# Fitting a helical minibinder to L-2-amino-thiazoline-4-carboxylic acid hydrolase

A tyrosine sits between two kinds of surface on this Chloroflexota enzyme, L-2-amino-thiazoline-4-carboxylic acid hydrolase. On one side lies a greasy stretch of helices, and on the other a cluster of arginines. Our 90-residue minibinder lays two helices across the site.

Target: MPDRDDRTIEQLYRSAVSGLYARLKSNYDYLYRKFGDEGLKLIADMSREYGLSIAERASKRLKNNNIDSVAGYLLRIFSTVSRGEQDFTELVKINDSRVVIKAKECPLHFTDSQMCLAHTTMEKTVVEELNPDLTYGIGKSIPAGDSYCEHIIEIRSSGG

Starting binder: MREEERRKLEREFKYAERVRDDLEDMLAMLKGWEKYLKKVDDEHADKSIRALRKMMRFIRRAIEALEEVLAELEREIEELVREEEEEKDR

Computed backbone of the complex, before any changes:
């Protein structure tokens, strides 16, 4: 019986995630230090483009785009940041209109809420592109001084 | 037994497919970073672009390896399905 080494696939995956996140953190810190608010805008723009690409692929993989499916897909994205360590995220369904993903750690170790907000433009883009009736936002956040981060997905209120 | 082995291979296929898809998303992100860093056009951006290109090469090779794994798993699954059909016809 062939014994395919799942450890090799896992090792490739972890190396890719680790390398990506080291590059992201380094470049984010540089852009913000050098350009201030313009650096934050650049980070948000790049994160939005990435989010659009992810949403396009996710739309082909999901059976539907209801709040539970979109939140589950976002949780999958967060699982890549665990890098093979203990899972730091928990999905909590508040009600049929609101789901929260709690994260006990910040994988990019942000100390600035504006940086966190710029980077999470990716998650916002993914959620809202998959289902325009949903919104994404940050509630509590570690860089703002809280003990955990809240990624909040809600059904959008209609406006007149 | 053969059905159990097939189901195990199908789970392995799904896992490898998921990893391959995640790597493709990472590659797309790195390509986006390269595009925007070129607009900055300074010495740090140039160094960062070179580092991103090394990472993209690594990820492309990892994707190629996973495509080979997926192809092998598919062949193994197809052989088990064929053997199951042959047993039914006996």
């Amino acid at each position: 019986m062939p014994d395919r080494d799942d450890r090799t696939i896992e090792q490739l995956y972890r190396s890719a995630v680790s390398g990506l996140y080291a590059r992201l953190k380094s470049n984010y810190d540089y852009l913000y230090r050098k350009f201030g608010d313009e650096g934050l805008k650049l980070i948000a723009d790049m994160s939005r483009e990435y989010g659009l690409s992810i949403a396009e692929r996710a739309s082909k993989r999901l059976k539907n785009n209801n709040i539970d499916s979109v939140a589950g897909y976002l949780l999958r994205i967060f699982s890549t940041v665990s890098r093979g360590e203990q899972d730091f995220t928990e999905l909590v369904k508040i009600n049929d209109s609101r789901v929260v993903i709690k994260a006990k750690e910040c994988p990019l170790h942000f100390t600035d809420s504006q940086m966190c907000l710029a980077h999470t433009t990716m998650e916002k883009t993914v959620v809202e592109e998959l289902n325009p009736d949903l919104t994404y936002g940050i509630g509590k956040s570690i860089p703002a001084g809280d003990s955990y981060c809240e990624h909040i997905i809600e059904i959008r209120s209609s406006g007149g | 037994m053969r059905e159990e082995e097939r189901r195990k291979l199908e789970r392995e296929f799904k896992y490898a497919e998921r990893v391959r898809d995640d790597l493709e998303d990472m590659l797309a992100m790195l390509k986006g970073w390269e595009k925007y860093l070129k607009k900055v056009d300074d010495e740090h951006a140039d160094k960062s672009i070179r580092a991103l290109r090394k990472m993209m090469r690594f990820i492309r090779r990892a994707i190629e390896a996973l495509e080979e794994v997926l192809a092998e798993l598919e062949r193994e699954i197809e052989e088990l399905v064929r053997e199951e059909e042959e047993e039914k016809d006996r």

Each design makes one or more substitutions in the template, the best binder so far. All structures and outcomes here come from computer prediction, with no experiment behind them.

## Trp33Arg

The binder's Trp33, on its first helix, rests against the target's Leu24, Asn27, Tyr28, Leu31 and Met46. With arginine in its place, the design underperforms in silico and has no reliable docked structure. A flexible, charged chain is probably a poor stand-in for a broad ring in this mostly hydrophobic pocket.

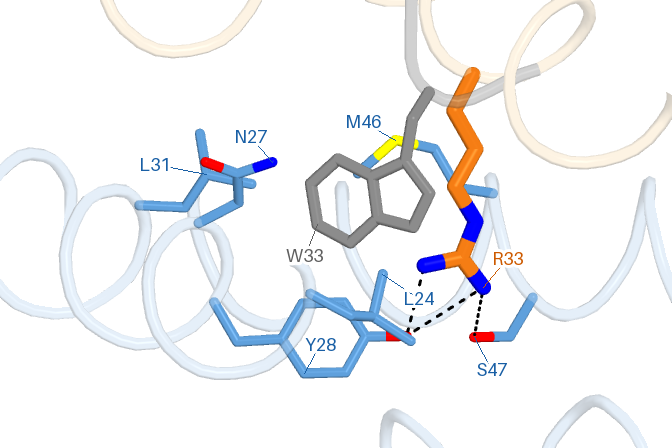
Trp33Arg beside target Leu24, Asn27, Tyr28, Leu31 and Met46, with the old side chain gray, the new one orange and target residues blue. Each close-up shows one of several predicted models, with close polar atoms joined by dashes; a bond that most other predictions lack is treated as absent in the text.

## Asp25Glu

Asp25, also on the first helix, leans on the target's Arg57 and forms a salt bridge with it. Lengthening it to glutamate gives a design that underperforms in silico. Its placement is uncertain, but since the charge is unchanged, reach may be the problem.

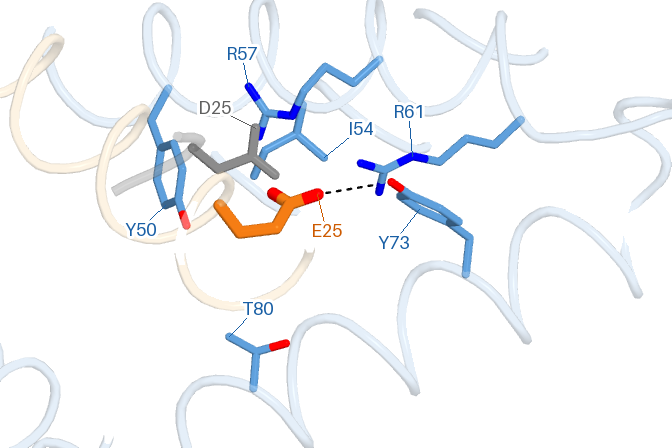
Asp25Glu with nearby target residues, including Tyr50, Arg57 and Arg61.

## Ala62Tyr

On the second helix, Ala62 touches the target's Leu12. The tyrosine version runs level with the template in silico. The ring adds contact with Ala16, but the binder's Met55 loses Ala16 and its Phe58 loses Leu12 and Ser15, so gains and losses may cancel.

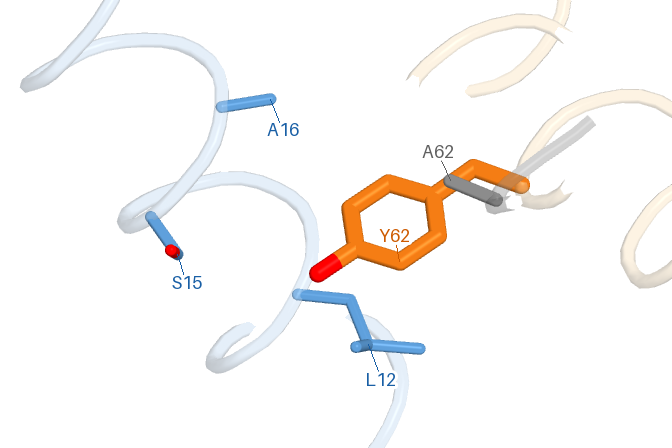
Ala62Tyr near target Leu12, Ser15 and Ala16.

## Asp21Gly, Ala28Arg and Leu52Ala

The binder's Asp21 pairs with the target's Arg57 and Arg61, Ala28 grazes Ser53, and Leu52 lies against Arg23. Changed together, they make a design that underperforms in silico, with no dependable pose. Lost salt bridges, lost packing or added positive charge could each contribute.

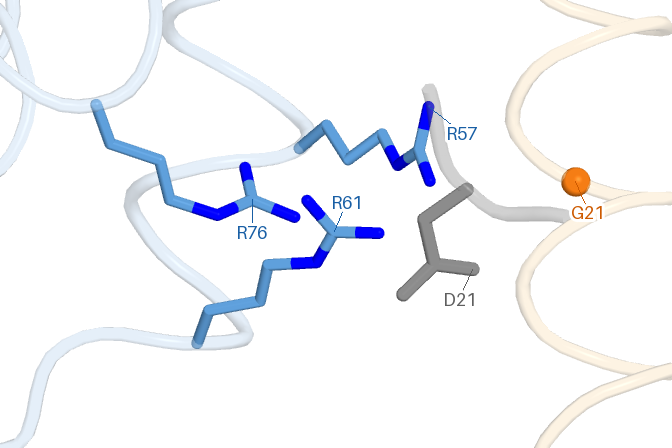
Asp21Gly facing target Arg57, Arg61 and Arg76.

## Tyr36Phe

Late in the first helix, Tyr36 contacts the target's Leu42, Asp45 and Met46 and hydrogen-bonds to Glu49. Removing its hydroxyl yields a design that outperforms the template in silico by a wide margin.

Phe36 gives up Asp45 and Glu49 and settles among Leu31, Leu42 and Met46. Freed of its polar tip, the ring plausibly fits this greasy patch better. This design becomes the template.

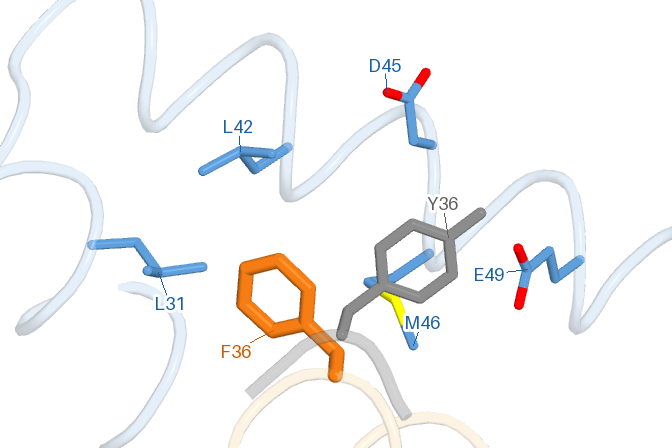
Tyr36Phe among target Leu31, Leu42, Asp45, Met46 and Glu49.

## Tyr15Met

In this template, the binder's Tyr15 lies against the target's Ile9, Val81 and Arg83. Methionine here underperforms badly in silico, and the binder's position becomes uncertain. The rigid ring may brace this end of the first helix in a way a flexible chain cannot.

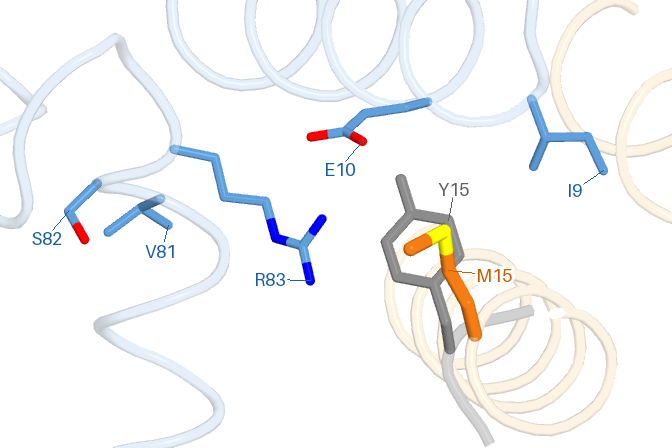
Tyr15Met near target Ile9, Glu10, Val81, Ser82 and Arg83.

## Tyr15Asp, Asp42Trp and Leu66Val

Alongside Tyr15, this design changes Asp42, a loop residue hydrogen-bonded to the target's Tyr30, and Leu66, which touches Ile9. In silico it underperforms heavily, and no trustworthy pose emerges. Losing the ring again is a plausible cause, though the other substitutions may share the blame.

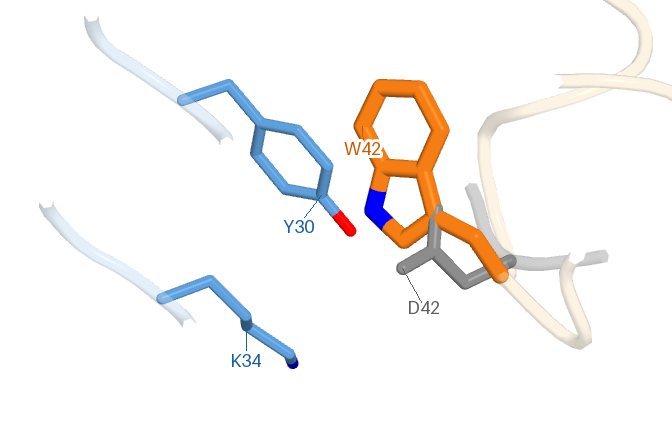
Asp42Trp near target Tyr30 and Lys34, with the variant laid onto the earlier design's pose.

## Leu30Ser

Midway along the first helix, Leu30 meets the target's Leu20 and Arg23. Serine makes the design underperform sharply in silico. It only brushes Leu20, and the binder's Met55 shifts from Ala16 to Leu20. A small polar residue likely leaves this hydrophobic spot underfilled.

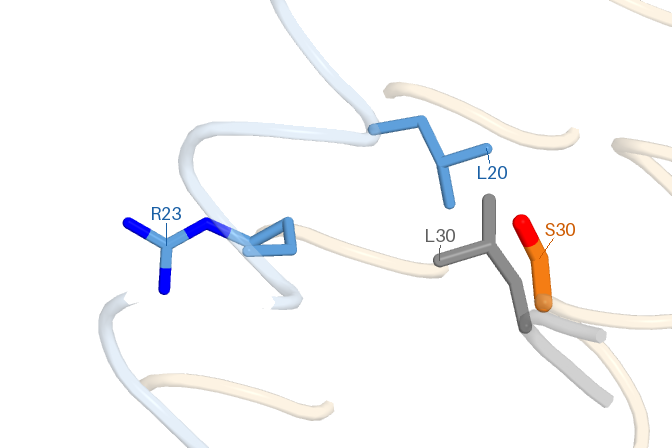
Leu30Ser beside target Leu20 and Arg23.

## Ala65Pro

Ala65, in the second helix, makes no lasting contact with the target. The proline design underperforms in silico by a large margin. Pro65 makes no steady contact either, but the binder's Tyr15 loses Ile9 and its Glu24 loses a salt bridge to Arg57. Proline disrupts helical hydrogen bonding, so a distorted scaffold is the likely explanation.

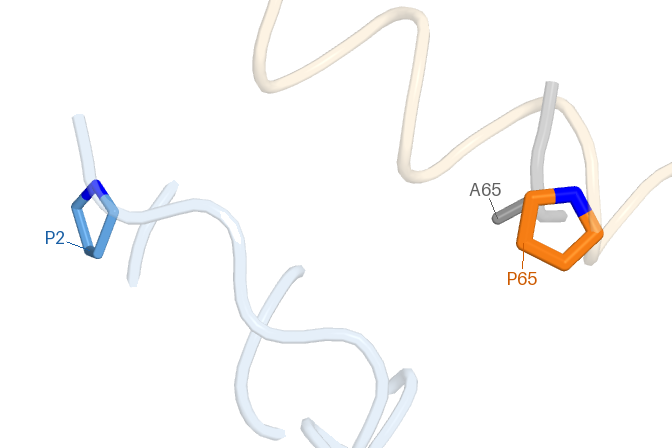
Ala65Pro with target Pro2.

## Asp21Glu

The binder's Asp21 bridges to the target's Arg57 and Arg61 and rests against the latter. With glutamate, the design outperforms the template in silico and replaces it.

Glu21 keeps Arg61 and trades Arg57 for Arg76, while the binder's Met29 regains contact with Leu20. Extra length seems to suit this spot in the arginine cluster, although the same swap hurt at position 25.

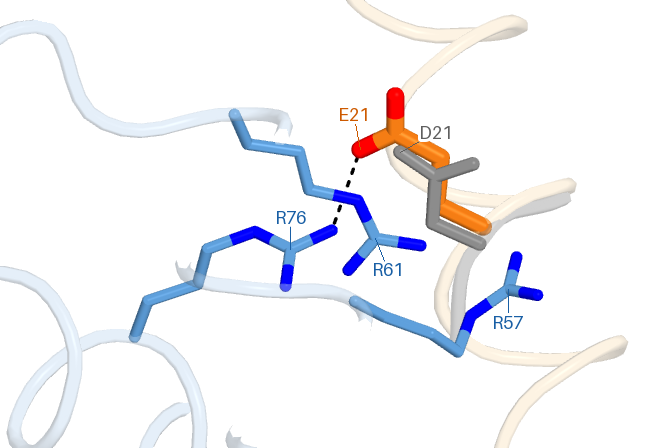
Asp21Glu facing target Arg57, Arg61 and Arg76.

## Asp22Asn, Leu30Val and Phe36Leu

The binder's Asp22 hydrogen-bonds to Tyr13, the target tyrosine from our opening, and forms a salt bridge with Arg76. Leu30 covers Leu20 and Arg23, and Phe36 sits against Leu31, Leu42 and Met46. The combined design underperforms in silico.

Asn22 keeps Tyr13 but loses the salt bridge, Val30 scarcely reaches Leu20, and Leu36 retains only Met46. Each conservative swap gives something up, so none can be singled out.

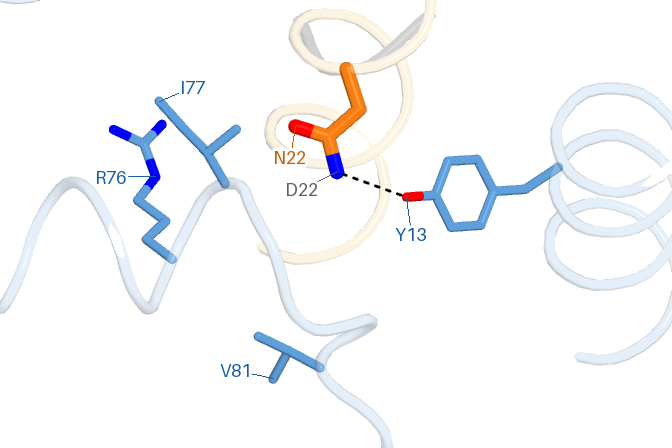
Asp22Asn near target Tyr13, Arg76, Ile77 and Val81.

## Glu72Gln

Glu72, on the second helix, has no stable partner on the target. Swapping it for glutamine leaves performance in silico about the same. Gln72 also finds no partner, so this charge appears to matter little.

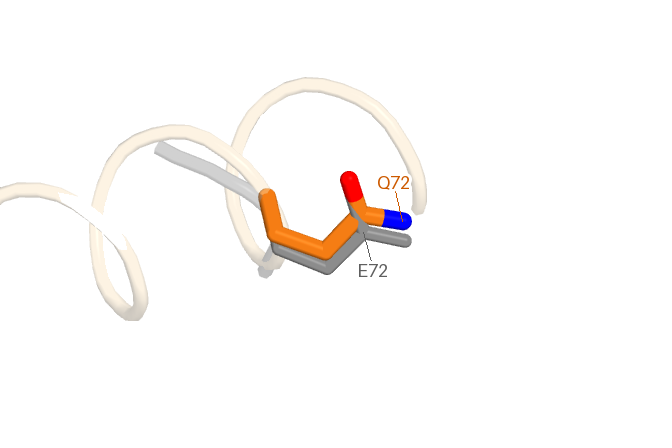
Glu72Gln, with no target residue close enough to draw.

## Ala28Leu, Phe36Gln and Ser48Asp

The binder's Ala28 skims Ser53, Phe36 occupies its hydrophobic patch, and Ser48 hydrogen-bonds to the target's Asn27. This design roughly matches the template in silico, and the template stays.

Leu28 makes no steady contact, Gln36 keeps Leu42 and Met46, and Asp48 bonds to Ser26 instead. The binder's Trp33 picks up Leu42 and Ile43, perhaps compensating for the missing ring. In this company, at least, position 36 tolerates a polar residue.

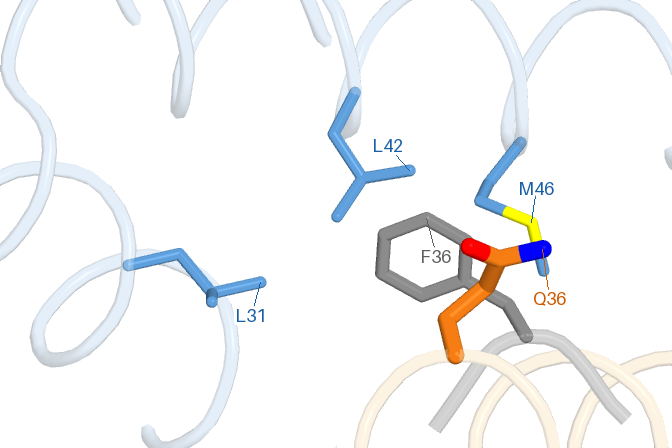
Phe36Gln against target Leu31, Leu42 and Met46.

## Arg18Glu, His44Glu and Val69Leu

On the first helix, Arg18 presses against the target's Arg76, positive against positive. On the second, His44 touches Tyr30 and Val69 just reaches Ile9. The resulting design outperforms the template in silico, and all three substitutions carry forward.

Glu18 forms a salt bridge with Arg76 and meets Arg61 through packing and a backbone hydrogen bond. Glu44 keeps Tyr30 and pairs with Arg33, while Leu69 packs against Ile9. Turning repulsion into attraction is an appealing explanation, but the credit belongs to the set.

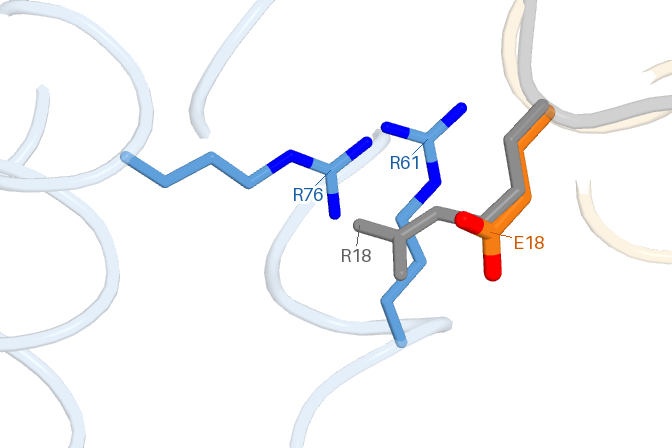
Arg18Glu near target Arg61 and Arg76, with the old binder laid onto the new pose.

## Gly32Ile

Gly32, on the first helix, makes only glancing contact with the target's Met46. Isoleucine here underperforms in silico. It reaches Met46, Glu49 and Tyr50, but the binder's Glu18 loses Arg61 and its Glu21 no longer packs against Arg57. The added bulk may nudge the helix out of its preferred position.

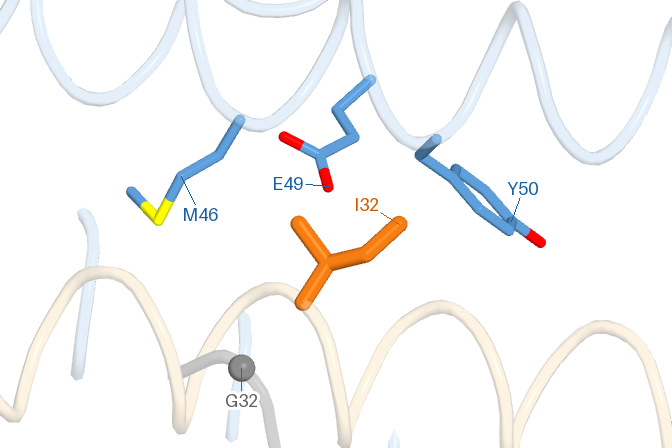
Gly32Ile against target Met46, Glu49 and Tyr50.

## What this target wants

The best design combines Tyr36Phe, Asp21Glu, Arg18Glu, His44Glu and Val69Leu. It far outperforms the starting binder in silico, and its interface is predicted with confidence.

Final binder: MREEERRKLEREFKYAEEVREDLEDMLAMLKGWEKFLKKVDDEEADKSIRALRKMMRFIRRAIEALEELLAELEREIEELVREEEEEKDR

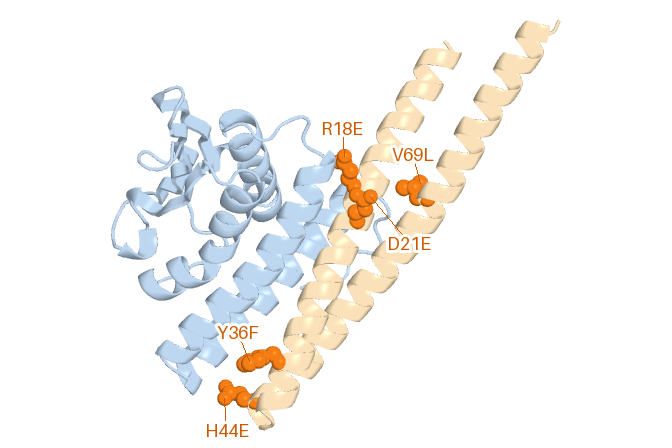
The final complex, with the target pale blue, the binder pale orange and side chains that differ from the start as orange spheres.

The predictions favor large hydrophobic side chains along the binder's first helix: Tyr15 against the target's Ile9, Leu30 on Leu20, Trp33 between Leu24 and Met46, and phenylalanine over tyrosine at 36. In the final model, the binder's Val19 and Met26 flank the target's Tyr13, while Met55, Phe58, Leu66 and Leu69 extend the packing along the second helix.

Opposite the target's Arg57, Arg61 and Arg76, they favor acids of the appropriate length: glutamate at 21 and aspartate at 25. Glu18 and Asp22 complete that cluster, and Glu44 pairs with the target's Arg33, though these were only tested alongside other substitutions.

The predictions argue against losing the rings at 15 and 33, shrinking Leu30, adding bulk at 32 or putting proline into the second helix.